The surface covered by this binder is a mostly greasy stretch of β-strand, edged by acidic loops and flanked by helix. It belongs to a DUF6985 domain-containing protein from an unclassified Pseudophaeobacter, and the binder is a nanobody, a single antibody domain that reaches its target mainly through three loops, CDR1 to CDR3. Every structure and every binding effect described here was computed; none was measured at the bench.

Target sequence: MEFFFDRYFWQAQLQSEDWAAFTGGTAILLTFAPEGRDESPLRADERALADWVERNLAQQKPHVLAAIYQAYPDLRQQFFVDFDIEENIQDLPSLETMQDLVQVIDLIGVNVHQISNDGIPYVGYEFSCAWDEEHGLGVLMHRDRIVELGAADVAMTLWMVEEDLDADGS

Starting nanobody sequence: QVQLVESGGGLVQPGGSLRLSCVASGFTYRFSVTNWFRQAPGKEREFVAGVYRFSGRTYYADSVKGRFTVSRDDAKNTVYLQMNSLKPEDTGVYYCKRSVVGHFFDLWGQGTQVTVSS

Predicted complex (target, then binder):
Amino acid sequence: MEFFFDRYFWQAQLQSEDWAAFTGGTAILLTFAPEGRDESPLRADERALADWVERNLAQQKPHVLAAIYQAYPDLRQQFFVDFDIEENIQDLPSLETMQDLVQVIDLIGVNVHQISNDGIPYVGYEFSCAWDEEHGLGVLMHRDRIVELGAADVAMTLWMVEEDLDADGS
Amino acid sequence: QVQLVESGGGLVQPGGSLRLSCVASGFTYRFSVTNWFRQAPGKEREFVAGVYRFSGRTYYADSVKGRFTVSRDDAKNTVYLQMNSLKPEDTGVYYCKRSVVGHFFDLWGQGTQVTVSS
């Protein structure tokens, strides 16, 4: 995969048929190390972390979607509590399946953190979402485990990665 | 290439009305926020009003409630600010800002001048 420098970040475009419904069929924007790295070109070991993510987007997808789906009823309820729903305001739907998440989230990008455990990088998924158009949705992962789910900045936050690694005792 | 262009500013007497437009070109995200800000000379940029693209909810600074209305035309990718009962303190450069989640998608327009004077 080919990296380019965009003002602040080293980035690449990925194609994923598995994620296509959530991106509108466009390429996914992958960002390497959104925090805590200088502008130097990626080393071979850093490229290998990004290559792992490219190979594993499909494997991670059901874990990411399951976590979001499980959280959605509470996020939906909080949306109604936080905002009086007026005439002409579109309601959030109740969802029957994980696949119905296409109605309420868009995958915006994927962050590959420079920190790994057992050769596997931490990965942050960034979404825009219907219930919080300002702050969005982020899912931070390691392998198949959800480290944190919250606003989109969770997906790029290095201190959360560092805390999870320390708690694991590596 | 994504751009925001404001228009509709001008000189108006106190009590008058203006309608500002914020037109976006390029990519459009279905879950995004458009906010209006204004800046008077020598002052900080201040929030005026906003609208959420998906929900359609609008929200306003206290100083403009009841006088200003945000609306949109999704087919034209345009957000409007209808300004009624204008006062001299409404004078300033008005900017639209379109925010989409992610570290790359905060967009500002170049601004349009509004001057309220007799």
């Amino acid at each position: 995969m080919e990296f380019f420098f965009d003002r602040y970040f080293w980035q690449a475009q990925l194609q994923s048929e598995d994620w296509a419904a959530f991106t509108g069929g466009t390429a996914i924007l992958l960002t390497f190390a959104p925090e805590g790295r200088d502008e130097s070109p990626l080393r071979a070991d850093e490229r290998a972390l990004a290559d792992w993510v490219e190979r594993n987007l499909a494997q991670q997808k059901p874990h990411v979607l399951a976590a979001i789906y499980q959280a959605y009823p509470d996020l939906r309820q909080q949306f109604f509590v936080d905002f009086d729903i007026e005439e002409n305001i579109q309601d959030l739907p109740s969802l029957e399946t994980m696949q119905d998440l296409v109605q309420v989230i868009d995958l915006i990008g994927v962050n590959v953190h420079q920190i790994s455990n057992d050769g596997i990088p931490y990965v942050g998924y960034e979404f825009s979402c219907a219930w919080d158009e300002e702050h969005g949705l982020g899912v931070l992962m390691h392998r198949d485990r959800i480290v944190e789910l919250g606003a989109a900045d969770v997906a790029m936050t290095l201190w959360m990665v560092e805390e999870d690694l320390d708690a694991d005792g590596s | 290439q994504v751009q925001l262009v404001e228009s509709g500013g001008g000189l108006v007497q106190p009590g008058g009305s203006l309608r500002l437009s914020c037109v976006a070109s390029g990519f459009t995200y279905r879950f995004s926020v458009t906010n209006w800000f204004r800046q008077a000379p020598g002052k900080e940029r201040e929030f005026v009003a906003g609208v959420y693209r998906f929900s359609g909810r609008t929200y306003y600074a206290d100083s403009v409630k009841g006088r200003f209305t945000v609306s949109r035309d999704d087919a034209k990718n345009t957000v409007y600010l209808q300004m009624n009962s204008l006062k001299p303190e409404d004078t300033g450069v008005y900017y639209c800002k379109r925010s989409v989640v992610g570290h790359f998608f905060d967009l500002w327009g170049q601004g349009t001048q509004v001057t309220v004077s007799s």

Numbering runs sequentially along each chain, not by an antibody scheme. All changes were made in the nanobody, and each variant was compared with the best design up to that point, called the reference. Changes came in pairs, so an outcome belongs to the pair.

In the starting model, CDR1 supplied Arg30, whose side chain formed a salt bridge with target Asp106 and hydrogen bonds to the backbone of target Val102 and Ile105. Beside it, Phe31 lay against target Val104, Ile105, Asp106, Ser128, Cys129 and Ala130. In CDR2, Phe54 touched target Gln90, Leu92, Ala130 and Glu133. In CDR3, His103 and Phe104 covered strand residues including target Phe9, Gln11, Leu29 and Thr31.

The first variant combined Arg30Val with Ser55Trp, and predicted binding was strongly reduced. The starting design stayed the reference. Arg30 had held target Asp106 by charge, while Ser55 had only grazed the loops around target Gln90 and Glu133. No dependable pose emerged for the variant, but uncharged Val cannot form a salt bridge, which probably contributed.

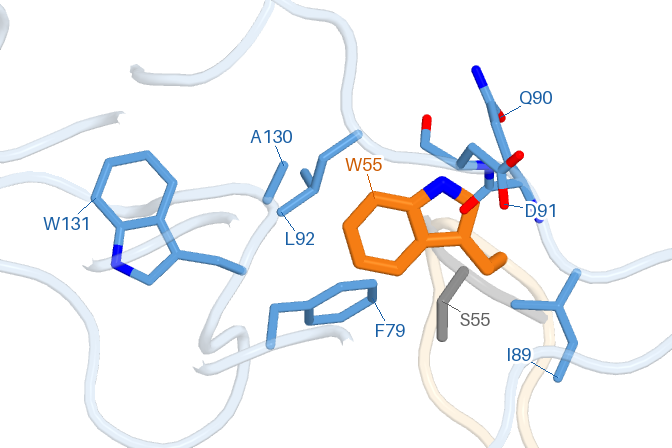
Ser55Trp near target Ile89, Gln90 and Ala130, laid onto the earlier pose, with the old side chain gray, the new one orange and target residues blue. Here and below, any dashes link polar atoms that lie close in one sampled model; the text goes by what most predictions agree on, which may be fewer bonds.

Next came Ser32Leu with Val33Phe. Predicted binding was again strongly reduced, and the reference was kept. The backbone of Ser32 had hydrogen-bonded to target Glu133, and Val33 had rested against target Glu133 and Glu134. The new contacts could not be modelled reliably; the bulkier side chain at 32 may have been hard to accommodate.

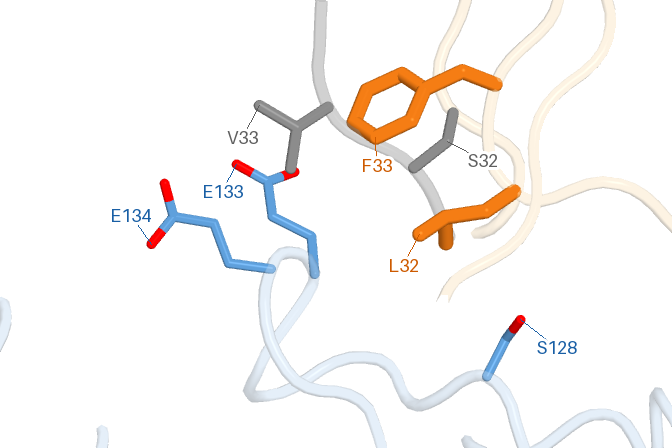
Ser32Leu and Val33Phe beside target Ser128, Glu133 and Glu134.

Phe31Tyr and Phe54Leu were then tried together, with a large reduction in predicted binding, so the reference did not change. Both positions had held aromatic rings against the target, Phe31 over the strand and Phe54 over target Gln90, Leu92, Ala130 and Glu133. The variant's pose was too uncertain to read. Leu is greasy but has no ring, a plausible weakness at 54.

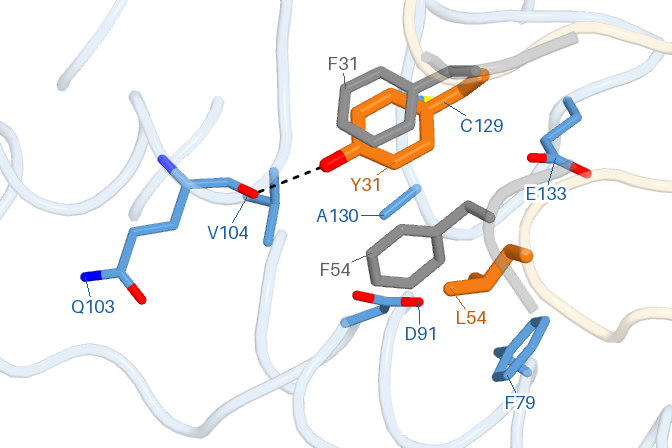
Phe31Tyr and Phe54Leu near target Val104, Ala130 and Glu133.

With Phe31Met and Ser32Gln, predicted binding was reduced, though less drastically, and the reference stood. Phe31 had made broad contact with the strand, and the backbone of Ser32 had bonded to target Glu133. Without a trustworthy new pose, the likeliest reason is that flexible Met replaced a flat aromatic ring poorly.

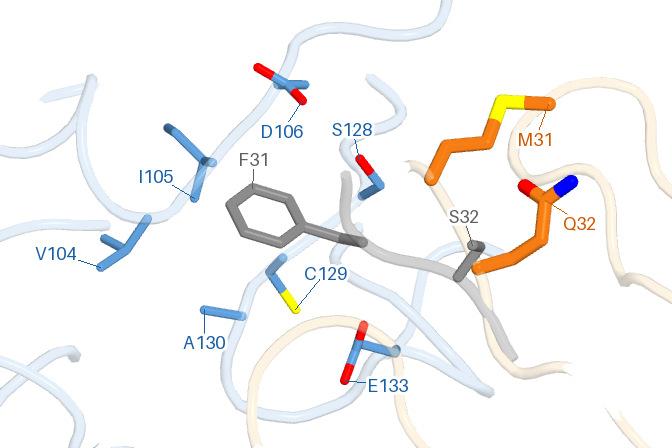
Phe31Met and Ser32Gln near target Ile105, Asp106 and Glu133, laid onto the earlier pose.

The variant carrying Tyr52Trp and Phe105Met also had reduced predicted binding and was not carried forward. In the reference, Tyr52 only skimmed target Glu133 and Glu134, and Phe105 touched target Ile108. Such modest contacts do not explain the loss, and the variant's own pose was unclear.

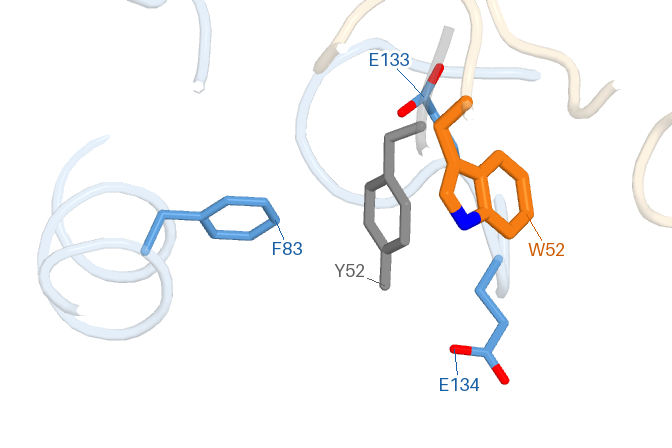
Tyr52Trp near target Phe83, Glu133 and Glu134.

Arg30Lys was paired with Phe104Ile. Predicted binding was reduced, leaving the reference as it was. Lys preserves the positive charge that faced target Asp106, yet that did not rescue the pair. Phe104 had covered target Gln11 and Leu29, and exchanging its ring for smaller Ile may have cost contact, although no reliable pose was available to confirm this.

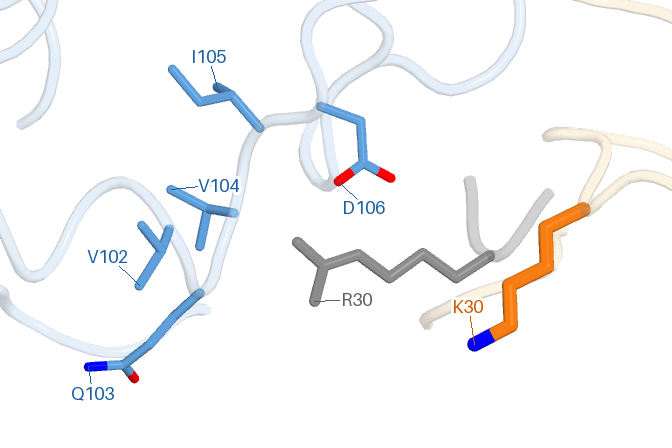
Arg30Lys near target Val102, Ile105 and Asp106, laid onto the earlier pose.

Phe31Tyr returned, this time with Val101Trp, and predicted binding was strongly reduced; the reference remained. Val101 had nestled against target His135, Gly136 and Ala152. The variant gave no settled arrangement. Trp is far larger than Val and may have been too big for that spot.

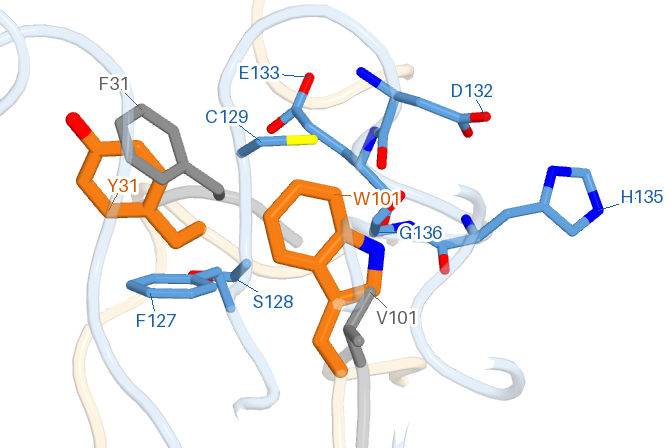
Val101Trp and Phe31Tyr near target Ser128, His135 and Gly136, laid onto the earlier pose.

Val33Tyr and Phe54Trp came next, and predicted binding was improved, making this variant the new reference. Tyr33 touched the same target residues as Val33 had, Glu133 and Glu134. Trp54 stayed on target Gln90, Leu92 and Ala130 and kept its backbone hydrogen bond to Glu133. Ser55 gained a hydrogen bond to that same Glu133, and Phe104 reached target Ile108, while the Ser32 backbone bond disappeared. Tyr's larger, partly polar side chain may suit the acidic edge better than Val.

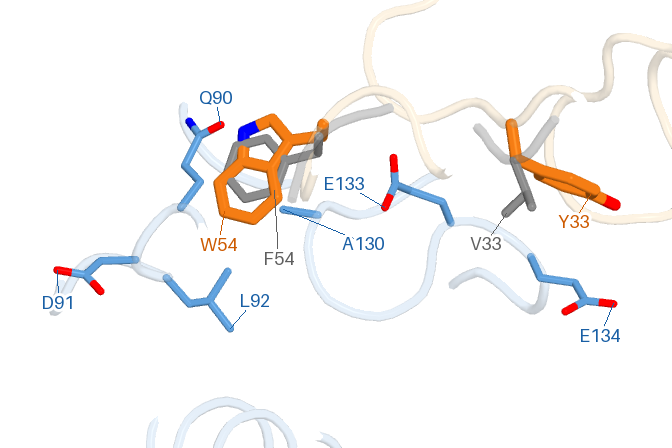
Phe54Trp and Val33Tyr near target Gln90, Leu92, Glu133 and Glu134.

Arg30Met with Phe31Tyr strongly reduced predicted binding, and the reference carried on unchanged. Arg30 still made its salt bridge to target Asp106 and its bonds to the backbone of Val102 and Ile105, and Phe31 its wide strand contact. The variant's pose was not dependable, but Met, being uncharged, could not have replaced the salt bridge.

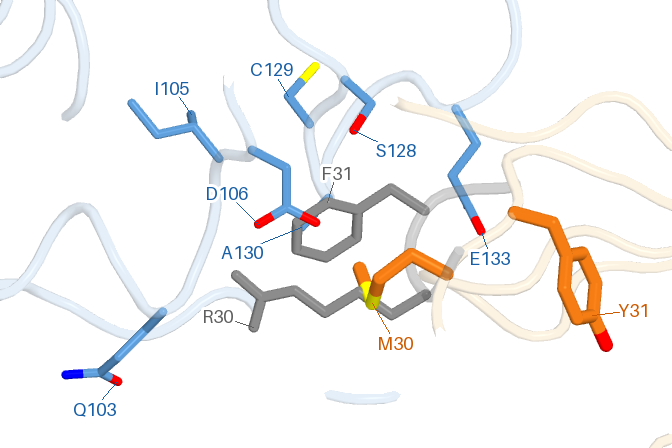
Arg30Met and Phe31Tyr near target Ile105, Asp106 and Ala130, laid onto the earlier pose.

In the following variant, Arg30Gln and Tyr33His, predicted binding was reduced and the reference was retained. Here the new pose could be read, and the nanobody had shifted. Gln30 bonded to the backbone of target Thr23 and still touched Asp106, but His33 had no lasting contact, and Phe31 lost target Val104, Ile105 and Asp106. Arg53 picked up a salt bridge to Asp106, and Trp54 touched target Gln103 and Val104. Neutral Gln could not keep Arg30's salt bridge, which may have helped loosen the original placement.

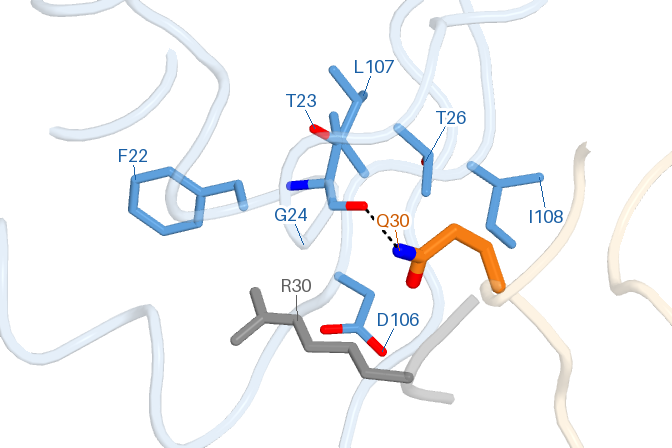
Arg30Gln near target Thr23 and Asp106, with the old binder laid onto the new pose.

Tyr52Phe and Trp54Tyr together gave improved predicted binding, and this variant became the reference. Phe52 gave up Tyr52's hydrogen bond to target Glu134 but lay against both Glu133 and Glu134. Tyr54 held on to target Gln90, Leu92 and Ala130, added contact with Glu133, and formed a side-chain hydrogen bond to the backbone of Asp91. The Ser32 backbone bond to Glu133 returned. A ring that also carries a polar hydroxyl probably suits this mixed patch.

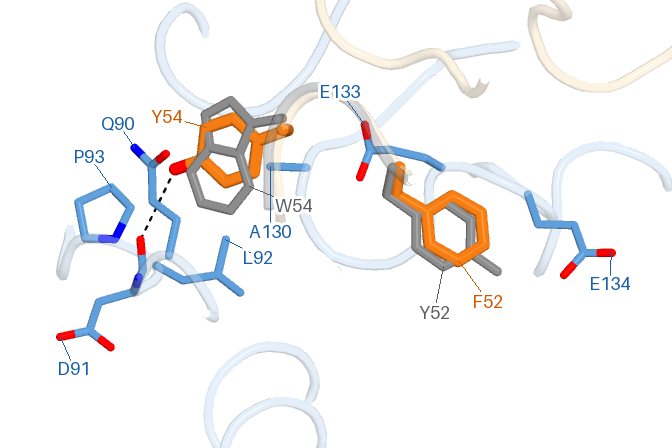
Trp54Tyr and Tyr52Phe near target Gln90, Asp91, Glu133 and Glu134.

The pair Arg57Met and Val101Gly also improved predicted binding and was carried forward as the reference. Met57 kept contact with target Phe83 but lost Ile89. Gly101 gave up most of Val101's contact around target His135 and Ala152. Nearby, however, Val100 met target Ser128, and His103 gained a hydrogen bond to Asn111 and a backbone one to Glu126; the Ser32 backbone bond was lost again. Removing a side chain at 101 may have let its neighbors settle closer.

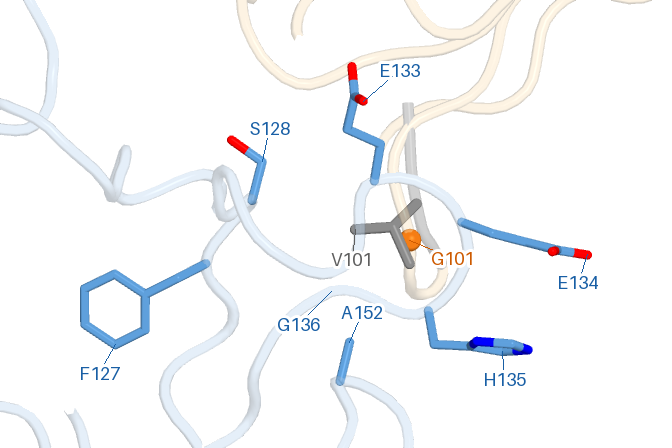
Val101Gly near target Ser128, Glu134, His135 and Ala152.

Phe31Thr and Phe52Leu followed, with predicted binding strongly reduced and no change of reference. Phe31 had spanned target Val104 through Asp106 and Ser128 through Ala130, and Phe52 had covered Glu133 and Glu134. No firm pose was obtained. Both changes removed an aromatic ring, and Thr is also much smaller than Phe, so lost contact area is a reasonable guess.

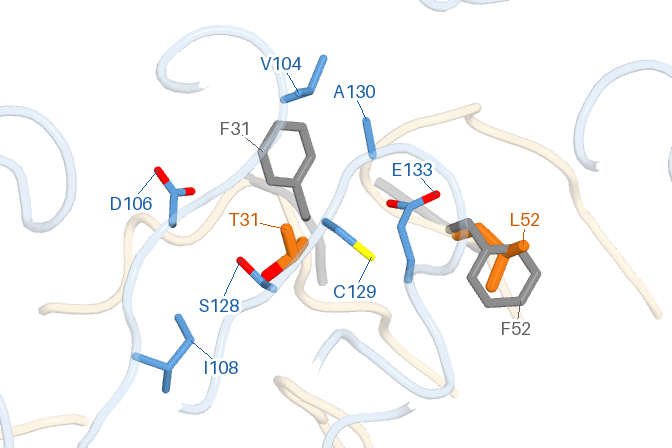
Phe31Thr and Phe52Leu near target Ile105's neighbors Val104 and Asp106, and Ala130 and Glu133, laid onto the earlier pose.

Tyr54His and Gly102Trp were combined next. Predicted binding was strongly reduced, so the reference held. His54 kept target Ala130 and Glu133 but lost Gln90 and the bond to the backbone of Asp91. Trp102 added contacts with target His135, Asp153 and Met156 and a backbone bond to Glu126, while Val100 lost Ser128. The extra contacts evidently did not compensate; His, smaller than Tyr, may have covered the patch less well.

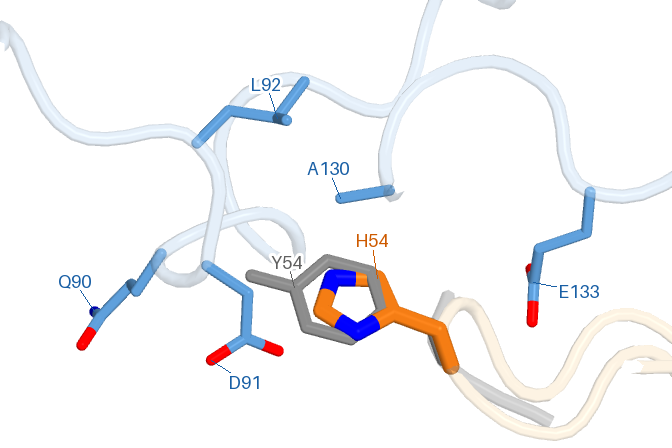
Tyr54His near target Gln90, Asp91, Ala130 and Glu133.

Tyr29Trp with Phe31Val strongly reduced predicted binding, and the reference was again kept. Tyr29 had touched target Ile108, and Phe31 its usual broad strand patch. The variant's placement could not be trusted, but Val offers much less surface than Phe, a likely handicap.

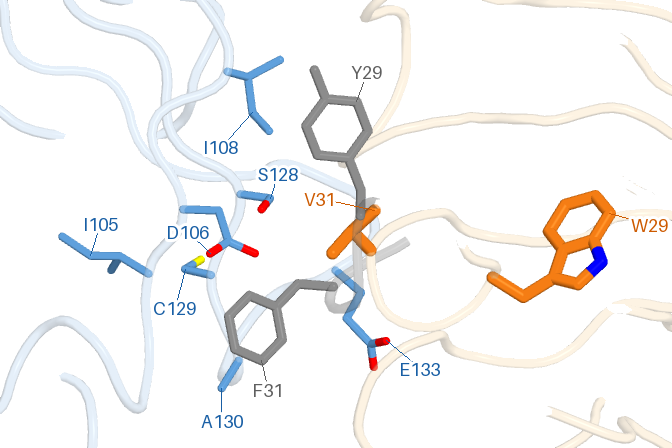
Phe31Val and Tyr29Trp near target Ile105, Ile108 and Ala130, laid onto the earlier pose.

The best design overall was therefore the variant that introduced Arg57Met and Val101Gly, which also carried Val33Tyr, Tyr52Phe and Phe54Tyr relative to the start. Its predicted binding was greatly improved over the starting design, with moderate confidence in the modelled interface.

Final nanobody sequence: QVQLVESGGGLVQPGGSLRLSCVASGFTYRFSYTNWFRQAPGKEREFVAGVFRYSGMTYYADSVKGRFTVSRDDAKNTVYLQMNSLKPEDTGVYYCKRSVGGHFFDLWGQGTQVTVSS

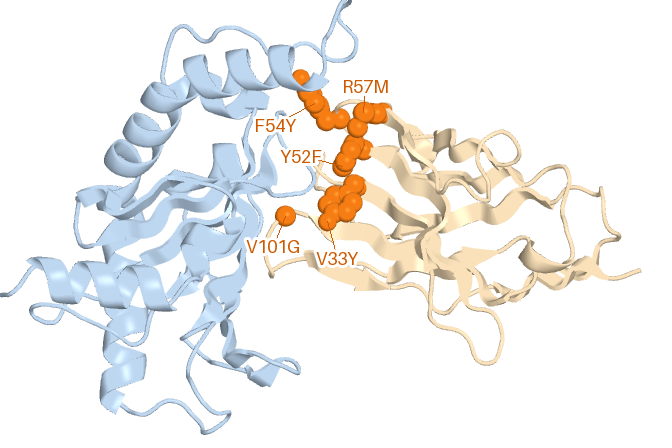
The whole final complex, with the target pale blue, the binder pale orange, and side chains that differ from the start as orange spheres.

For this target, the predictions favored a nanobody anchored by Arg30 and Phe31. Position 30 faced target Asp106 and nearby backbone, and Val, Lys, Met and Gln all accompanied losses there, so positive charge alone did not appear sufficient. Position 31 wanted a broad, greasy ring over the strand; Tyr, Met, Thr and Val each appeared only in weaker variants. Every one of those variants carried a second change, so the evidence is consistent rather than conclusive.

Along the acidic edge at target Glu133 and Glu134, the predictions favored Tyr at 33 and Phe at 52. At 54 they favored an aromatic side chain able to cover target Gln90 and Ala130, with Tyr also bonding to the backbone of Asp91; Leu and His fared worse in their pairs. In CDR3, Gly at 101 with Met at 57 was favored as a pair, while His103 and Phe104 supplied contacts to the strands. The predictions advised against Trp at 55, 101 or 102 and larger side chains at 32, though none of these was tested alone.